Scientist: The target is bacterial lipoprotein signal peptidase: MRRAAALIDPGILLAAFVLDRATKYWAQTWLYERENVAVLPFFHFTYVQNTGAAWGVMRGNNYLLIGISIVLLGALFWMRRSWKNPDVWIRYGSLSVGAGALGNLYDRIFYGYVVDFLDFLVWPVFNVADSCITVGACALAWGLHKADRLKEKEAAASLKS

The starting binder has 86 residues: MYFYFYKFLIKLVGEKYAIFFYLIGILQIFKSPEGLLFEFVMALSDDEVDYYLDKVEEYMKNNPDDDDYMVEKADYFLSAKKEASQ

Folding the sequences together gives this model.
Amino acid sequence: MRRAAALIDPGILLAAFVLDRATKYWAQTWLYERENVAVLPFFHFTYVQNTGAAWGVMRGNNYLLIGISIVLLGALFWMRRSWKNPDVWIRYGSLSVGAGALGNLYDRIFYGYVVDFLDFLVWPVFNVADSCITVGACALAWGLHKADRLKEKEAAASLKS
Amino acid sequence: MYFYFYKFLIKLVGEKYAIFFYLIGILQIFKSPEGLLFEFVMALSDDEVDYYLDKVEEYMKNNPDDDDYMVEKADYFLSAKKEASQ
């Protein structure tokens, strides 16, 4: 049903955004006072407030990251309007990227920093929004690749006909 | 790591969407100071890893009460890369 499909995409975007907000709220209230909680030898919950890259060199680059996030979301919105019948990779990959970008953008606008709490020690600390962006980028790239290959196959078949 | 990851994604999608994935890459790499530190460490040669690891661990030994988050992350990143190269 078209009505049910029209609710699925906003529903997924909202669910991912709410999950990101909820986990950050937990970090800001419970984890904040503890700063670091070792769960496994290789995994900690570590509360970090990220204002942007490298102190002293890129200090205060939060406004730059806000601008890039807005451009990214605008580009994503425009690209989604141009896709006809996108496959599940493109559809949900783009939603995942959008949800993650919105989650971090919310933090940057309203707090002036991004809340991070997932610490694998040998990896930069990240959050749910970052996970959505990374997983979504992978899915979107794969879907775009597949769509491009399908277009090439159809062009080749047309030439033989 | 992130640099090569997004370079691979851009190769996969081609020129049409390259700028979009470049923006994602910039957003994620410049997200935090430790992300930049990570990319710096990943670009180091084996000799440079040994040099910087020695300097970081010497600093930590001489400053045992200093809990600097970035120093600890540098130790973790350098140690992990050294172990991966053995």

Where do they meet?

Colleague: Binder helices 1 and 2 lie against largely hydrophobic target helices, around L72 and A137 to L144. Helices 3 and 5 meet the target's L121 to V125 loop, and binder lysines reach target aspartates. The structures and binding effects, however plausible, are only computed predictions.

Scientist: Which way, if any, do the changes M1V, L27Y and S32M move binding?

Colleague: Sharply downward, in the prediction. Binder M1 rests on target W123, L27 on L65, I68 and L72, and S32 on N50. The variant has no reliable placement, so the cause is unclear.

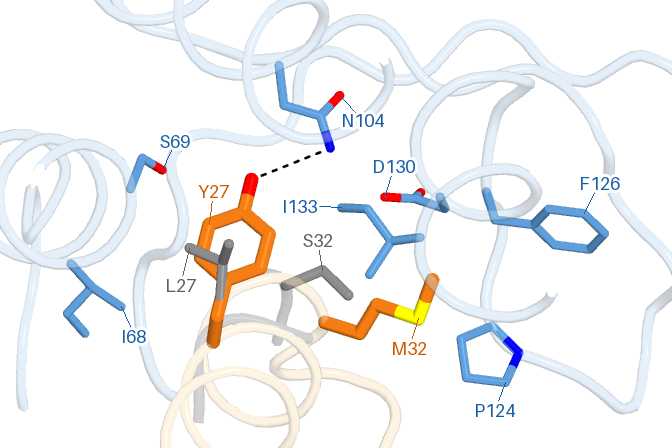
L27Y and S32M near target I68, S69 and D130, with old side chains gray, new ones orange and target residues blue. Only one of the repeated predictions is pictured each time, with dashes for its possible hydrogen bonds; the text counts only contacts that most of the models share.

Scientist: Suppose E34F, Y76W and F77K are present. Is it a poorer binder?

Colleague: Yes, predicted to be much poorer, with no dependable pose. Binder E34 hydrogen-bonds to the target's V125 backbone, which a phenylalanine side chain cannot do. F77K puts charge where a ring covers target V122 to P124. Either could hurt.

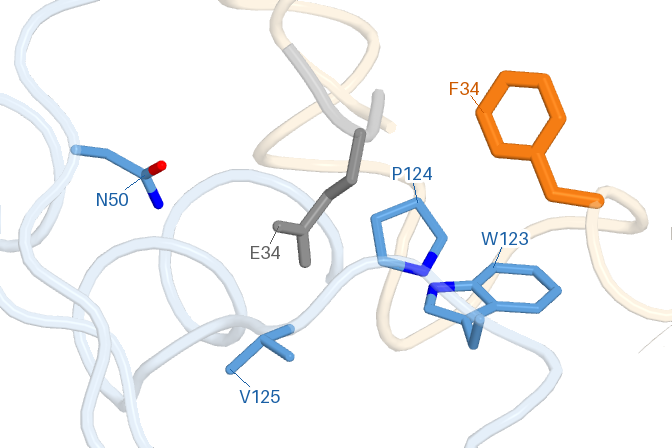
E34F, laid onto the earlier design's pose, near target P124 and V125.

Scientist: Say we introduce L12K, I24L and Y69F. Gain, loss or no real change?

Colleague: A predicted gain, making this the incumbent. Binder L24 keeps target L72 and adds V97 and I133, while F69 adds V125 to V48. K12 gives up target A141 but retains the backbone hydrogen bond to H145. Fuller hydrophobic packing may explain it, though no change is isolated.

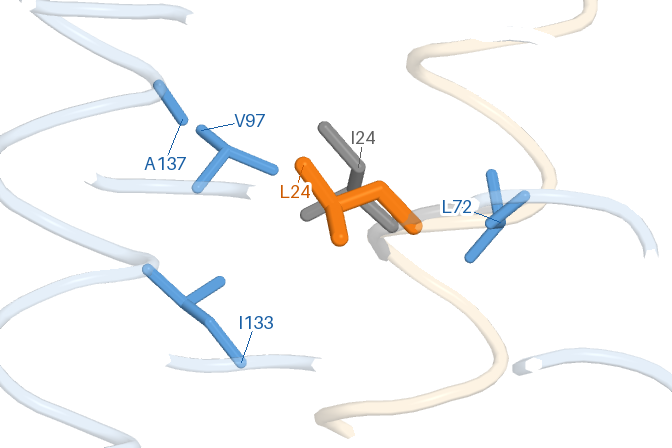
I24L among target L72, V97, I133 and A137.

Scientist: Where do F30L, K31Y and Y76W take binding?

Colleague: Far downward, as modelled. Binder Y31 finds target N104, R108 and V114 but lacks the lysine's salt bridges to D116 and D130. L30 loses a backbone hydrogen bond with target A53, and W76 loses V122. The new packing probably cannot replace those polar links.

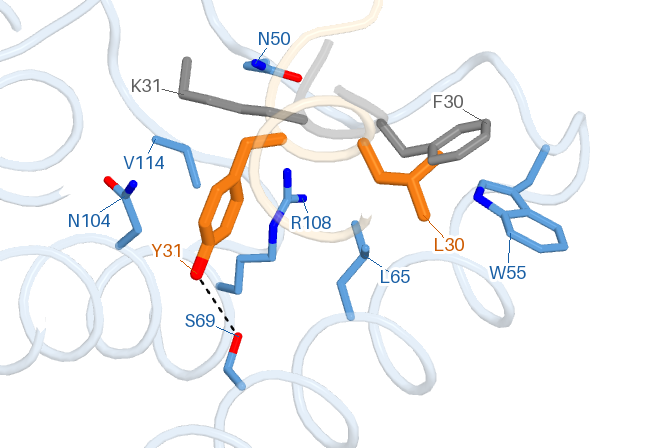
K31Y and F30L near target N50, L65, N104 and R108.

Scientist: Would L24F, E34D and F77V weaken it?

Colleague: Yes, greatly, by prediction. Binder F24 meets the same target residues as leucine, and D34 keeps its hydrogen bond. But V77 holds only target V122, losing W123 and P124, which suggests this loop needs a larger side chain.

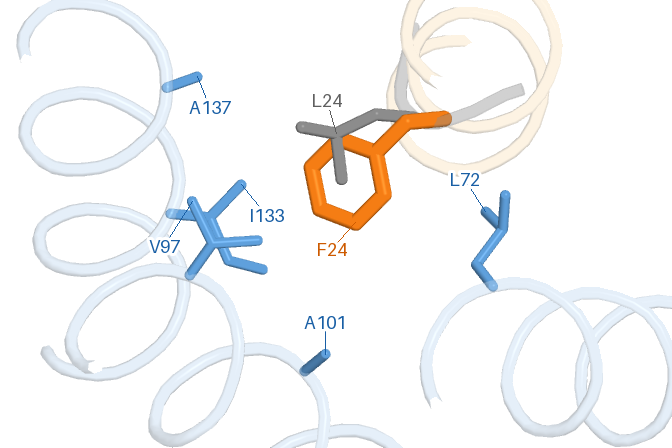
L24F beside target L72, V97 and I133.

Scientist: Say we add L24I, P33Y and E34P. Gain or loss?

Colleague: A large predicted loss. Binder P34 cannot hydrogen-bond to target V125, Y33 only grazes the surface, and I24 trades target I133 for A137. Proline may also disturb helix 3.

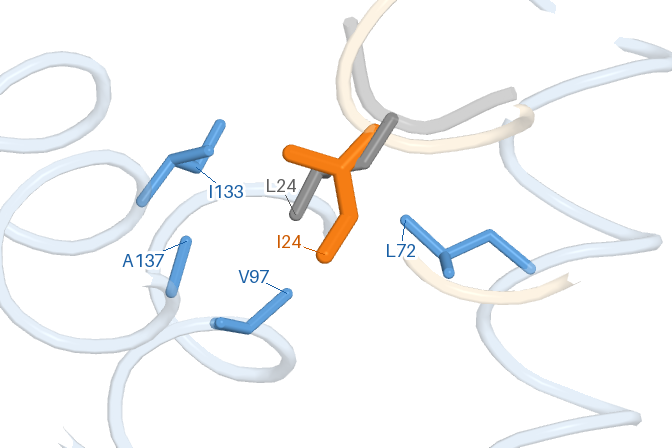
L24I among target L72, V97, I133 and A137.

Scientist: In what direction do L9R, F21I and L36F move things?

Colleague: Predicted binding drops steeply, and no trustworthy pose emerges. Binder L9 and F21 both cover target A137 and A141. Adding charge and removing a ring there could spoil the fit between helices.

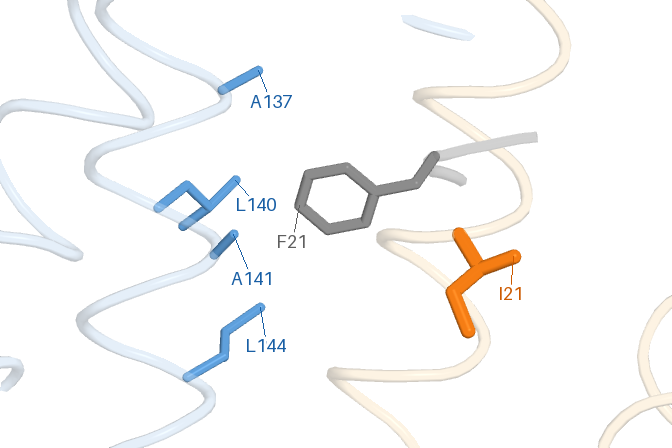
F21I near target A137, L140, A141 and L144.

Scientist: Suppose we have F5L, F20E and F21W. Is binding poorer?

Colleague: Yes, far poorer in the prediction, again without a credible pose. Binder F20 lies against target L72, L76 and M79, which offer glutamate no charge partner. The smaller L5 and bulkier W21 may contribute too.

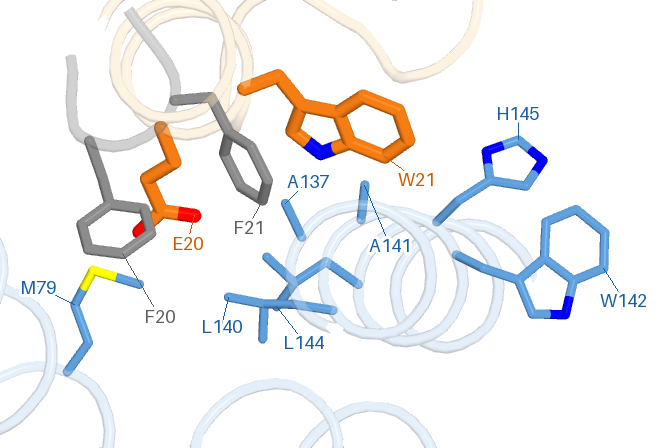
F20E and F21W near target M79, L140 and L144.

Scientist: And Y2F, V13A and G35T: gain, loss or neither?

Colleague: A computed gain, so all three join the incumbent. Binder F2 settles on target W123 and P124, where tyrosine makes only glancing contact, and T35 also rests on P124. A13 keeps target A141 and L144 with less bulk, perhaps letting helix 1 sit closer, since binder L9 now reaches C138. The credit can't be divided.

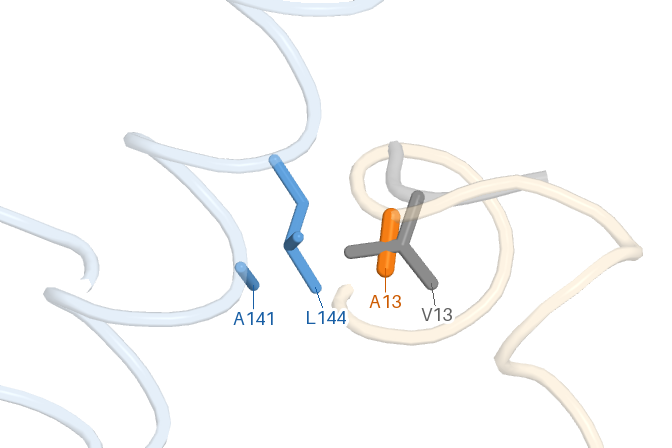
V13A facing target A141 and L144.

Scientist: Which way does binding go with K12T, F20S and F77Y?

Colleague: A long way down, as predicted, with the placement uncertain. Serine at binder position 20 is probably too small and polar for target L72, L76 and M79, though the other changes remain suspects.

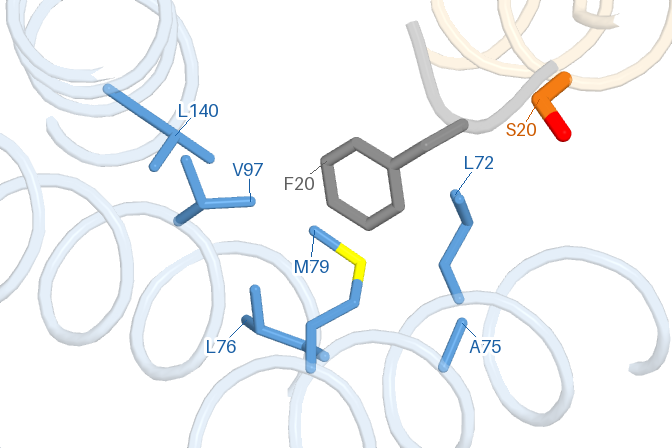
F20S, laid onto the earlier design's pose, near target L72, L76 and M79.

Scientist: Do Y17F, S32N and F69T make it a poorer binder?

Colleague: Yes, the expected loss is large. Binder F17 keeps its packing but lacks the hydroxyl that bonds to target W83. T69 lets go of target V48 and V125, while N32 still touches N50. Either lost interaction might matter.

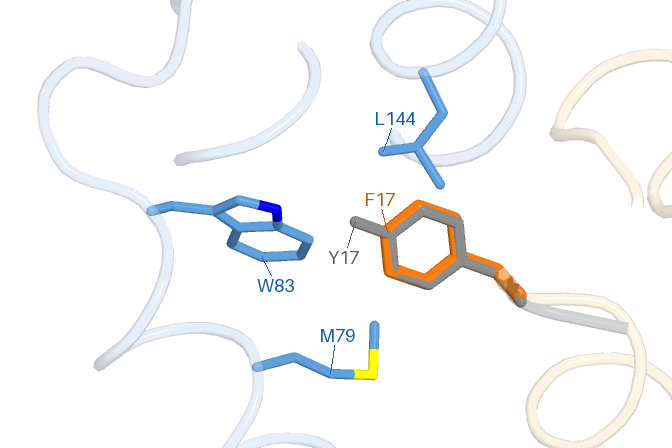
Y17F beside target M79, W83 and L144.

Scientist: Say we try F20L, G25R and K73R. Gain or loss?

Colleague: No real change is predicted, so the incumbent stays. Binder L20 still covers target L76 and M79, and R73 preserves the salt bridge to D119. R25 makes no lasting target contact. Retaining hydrophobicity and charge at the contacting positions appears sufficient here.

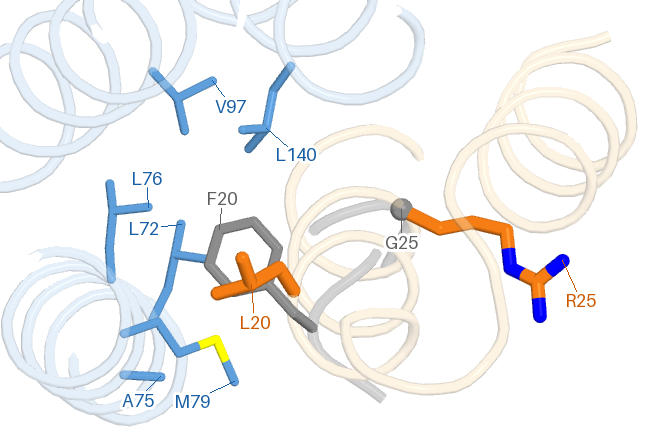
F20L and G25R, with target L72, A75, L76 and M79.

Scientist: How do F2R, Y6F and A13I shift binding?

Colleague: Strongly downward, in the model. Binder R2 leaves target W123 and P124, F6 has no stable contact, and I13 merely brushes A141 and D148. Neighbouring helix 1 contacts vanish too, so isoleucine may be propping the helix away.

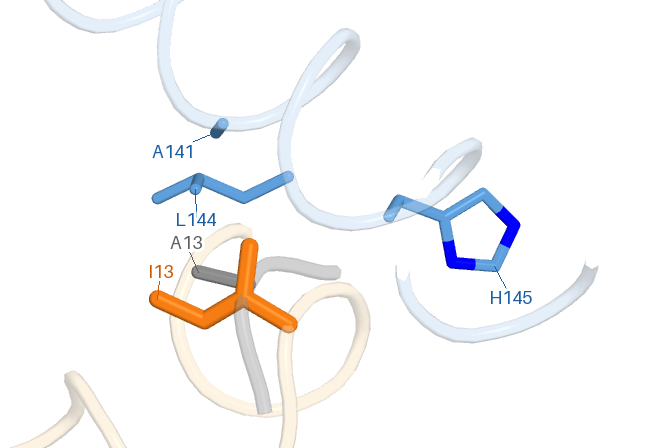
A13I near target A141, L144 and H145.

Scientist: Suppose F5T, L27Y and K31W are present. Is it weaker?

Colleague: Yes, predicted to be much weaker. Binder Y27 keeps its packing and adds a hydrogen bond to target S69, but T5 loses T134 and C138. W31 forfeits the salt bridges, and binder E34 ends up near the like-charged target D116. That acidic patch seems to need a positive partner.

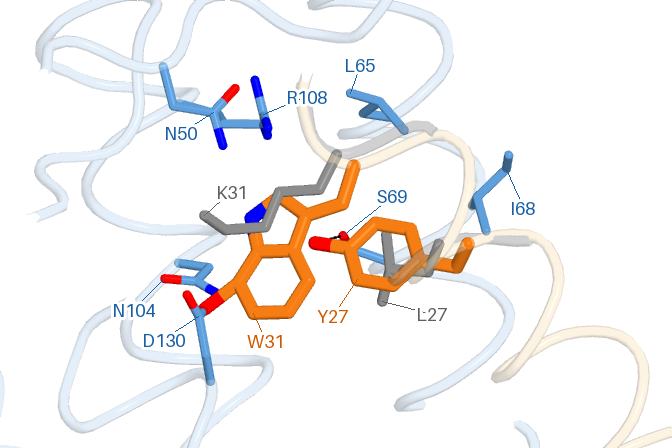
K31W and L27Y near target L65, S69, N104 and D130.

Scientist: What about F20S, I26V and L27D: gain or loss?

Colleague: A heavy computed loss. Binder D27 bonds to target S69 and R108 but abandons L65, I68 and L72. S20 hardly reaches the target, although V26 picks up I68. A new salt bridge apparently cannot pay for so much lost hydrophobic packing.

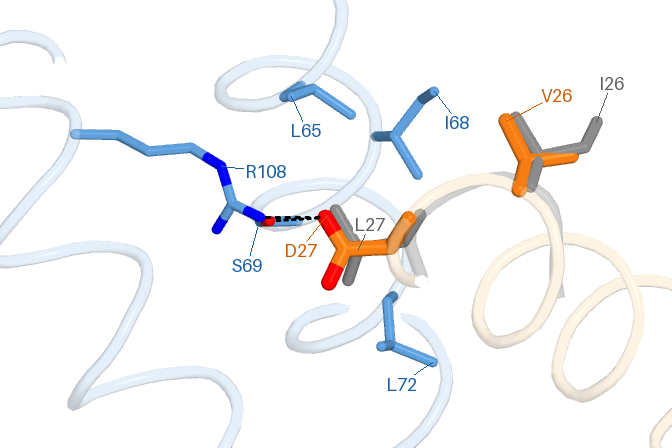
L27D and I26V near target L65, I68, S69 and R108.

Scientist: Where do L9D, F20M and F30H send binding?

Colleague: Far downward in the prediction, and the binder shifts. Its D9 leaves target A137, C138 and A141, M20 moves over toward L140 and L144, and H30 bonds to S69 and R108. Helix 1 loses other contacts, plausibly because aspartate is unsuited to that nonpolar face.

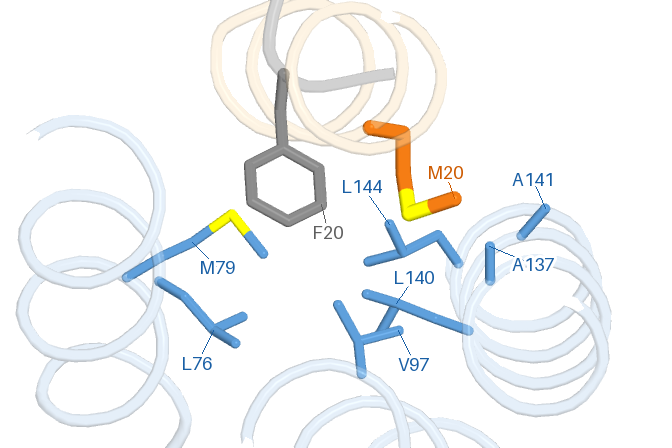
F20M near target L76, M79, L140 and L144.

Scientist: Would A13V, L24I and F69Y leave a poorer binder?

Colleague: Yes, plainly poorer by prediction. All three restore starting residues. Binder V13 keeps the same partners, but I24 swaps target I133 for A137 and Y69 loses V125. This supports the incumbent's residues as a group.

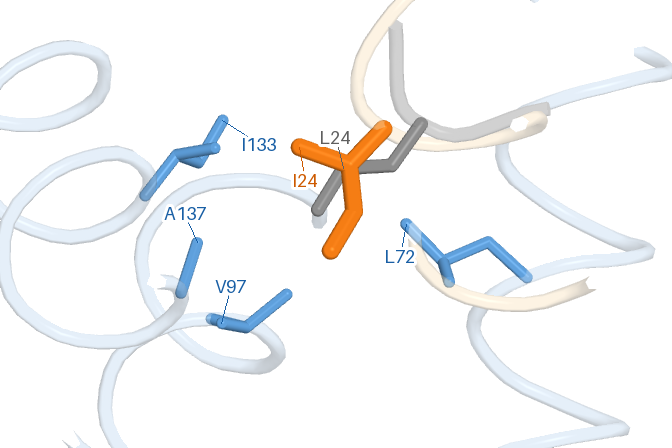
L24I beside target L72, V97, I133 and A137.

Scientist: So which design is best overall?

Colleague: The one carrying Y2F, L12K, V13A, I24L, G35T and Y69F. It is predicted to bind far better than the start, with a confidently modelled interface: MFFYFYKFLIKKAGEKYAIFFYLLGILQIFKSPETLLFEFVMALSDDEVDYYLDKVEEYMKNNPDDDDFMVEKADYFLSAKKEASQ

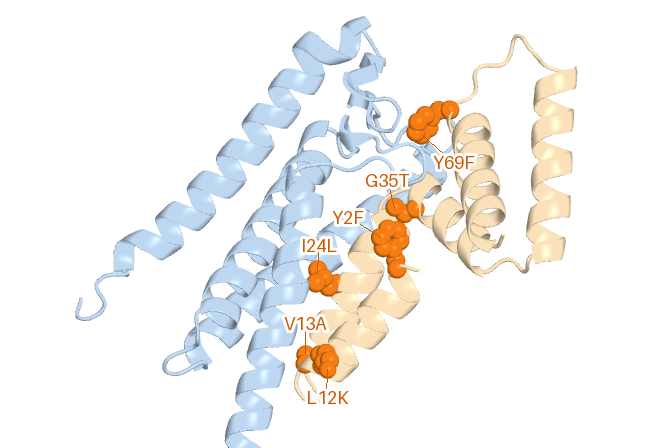
The final complex, with the target pale blue, the binder pale orange and side chains that differ from the start as orange spheres.

Scientist: What does this target want from a binder?

Colleague: The predictions favor broad hydrophobic coverage with a few polar anchors, though every step combines changes, so individual preferences are inferences.

Against the target's helices, they favor binder F5, L9 and F21, a small residue at 13, leucine at 24 and 27, and phenylalanine or leucine at 20. Around the target's L121 to V125 loop, they favor phenylalanine at binder positions 2, 69 and 77, with T35 alongside.

The favored anchors are binder K31 for target D116 and D130, lysine or arginine at 73 for D119, E34 for the V125 backbone, and Y17 for W83. Avoid charged or small polar residues on the hydrophobic patches, extra bulk at 13, and aromatic replacements for K31. New contacts elsewhere do not appear to make up for losing these.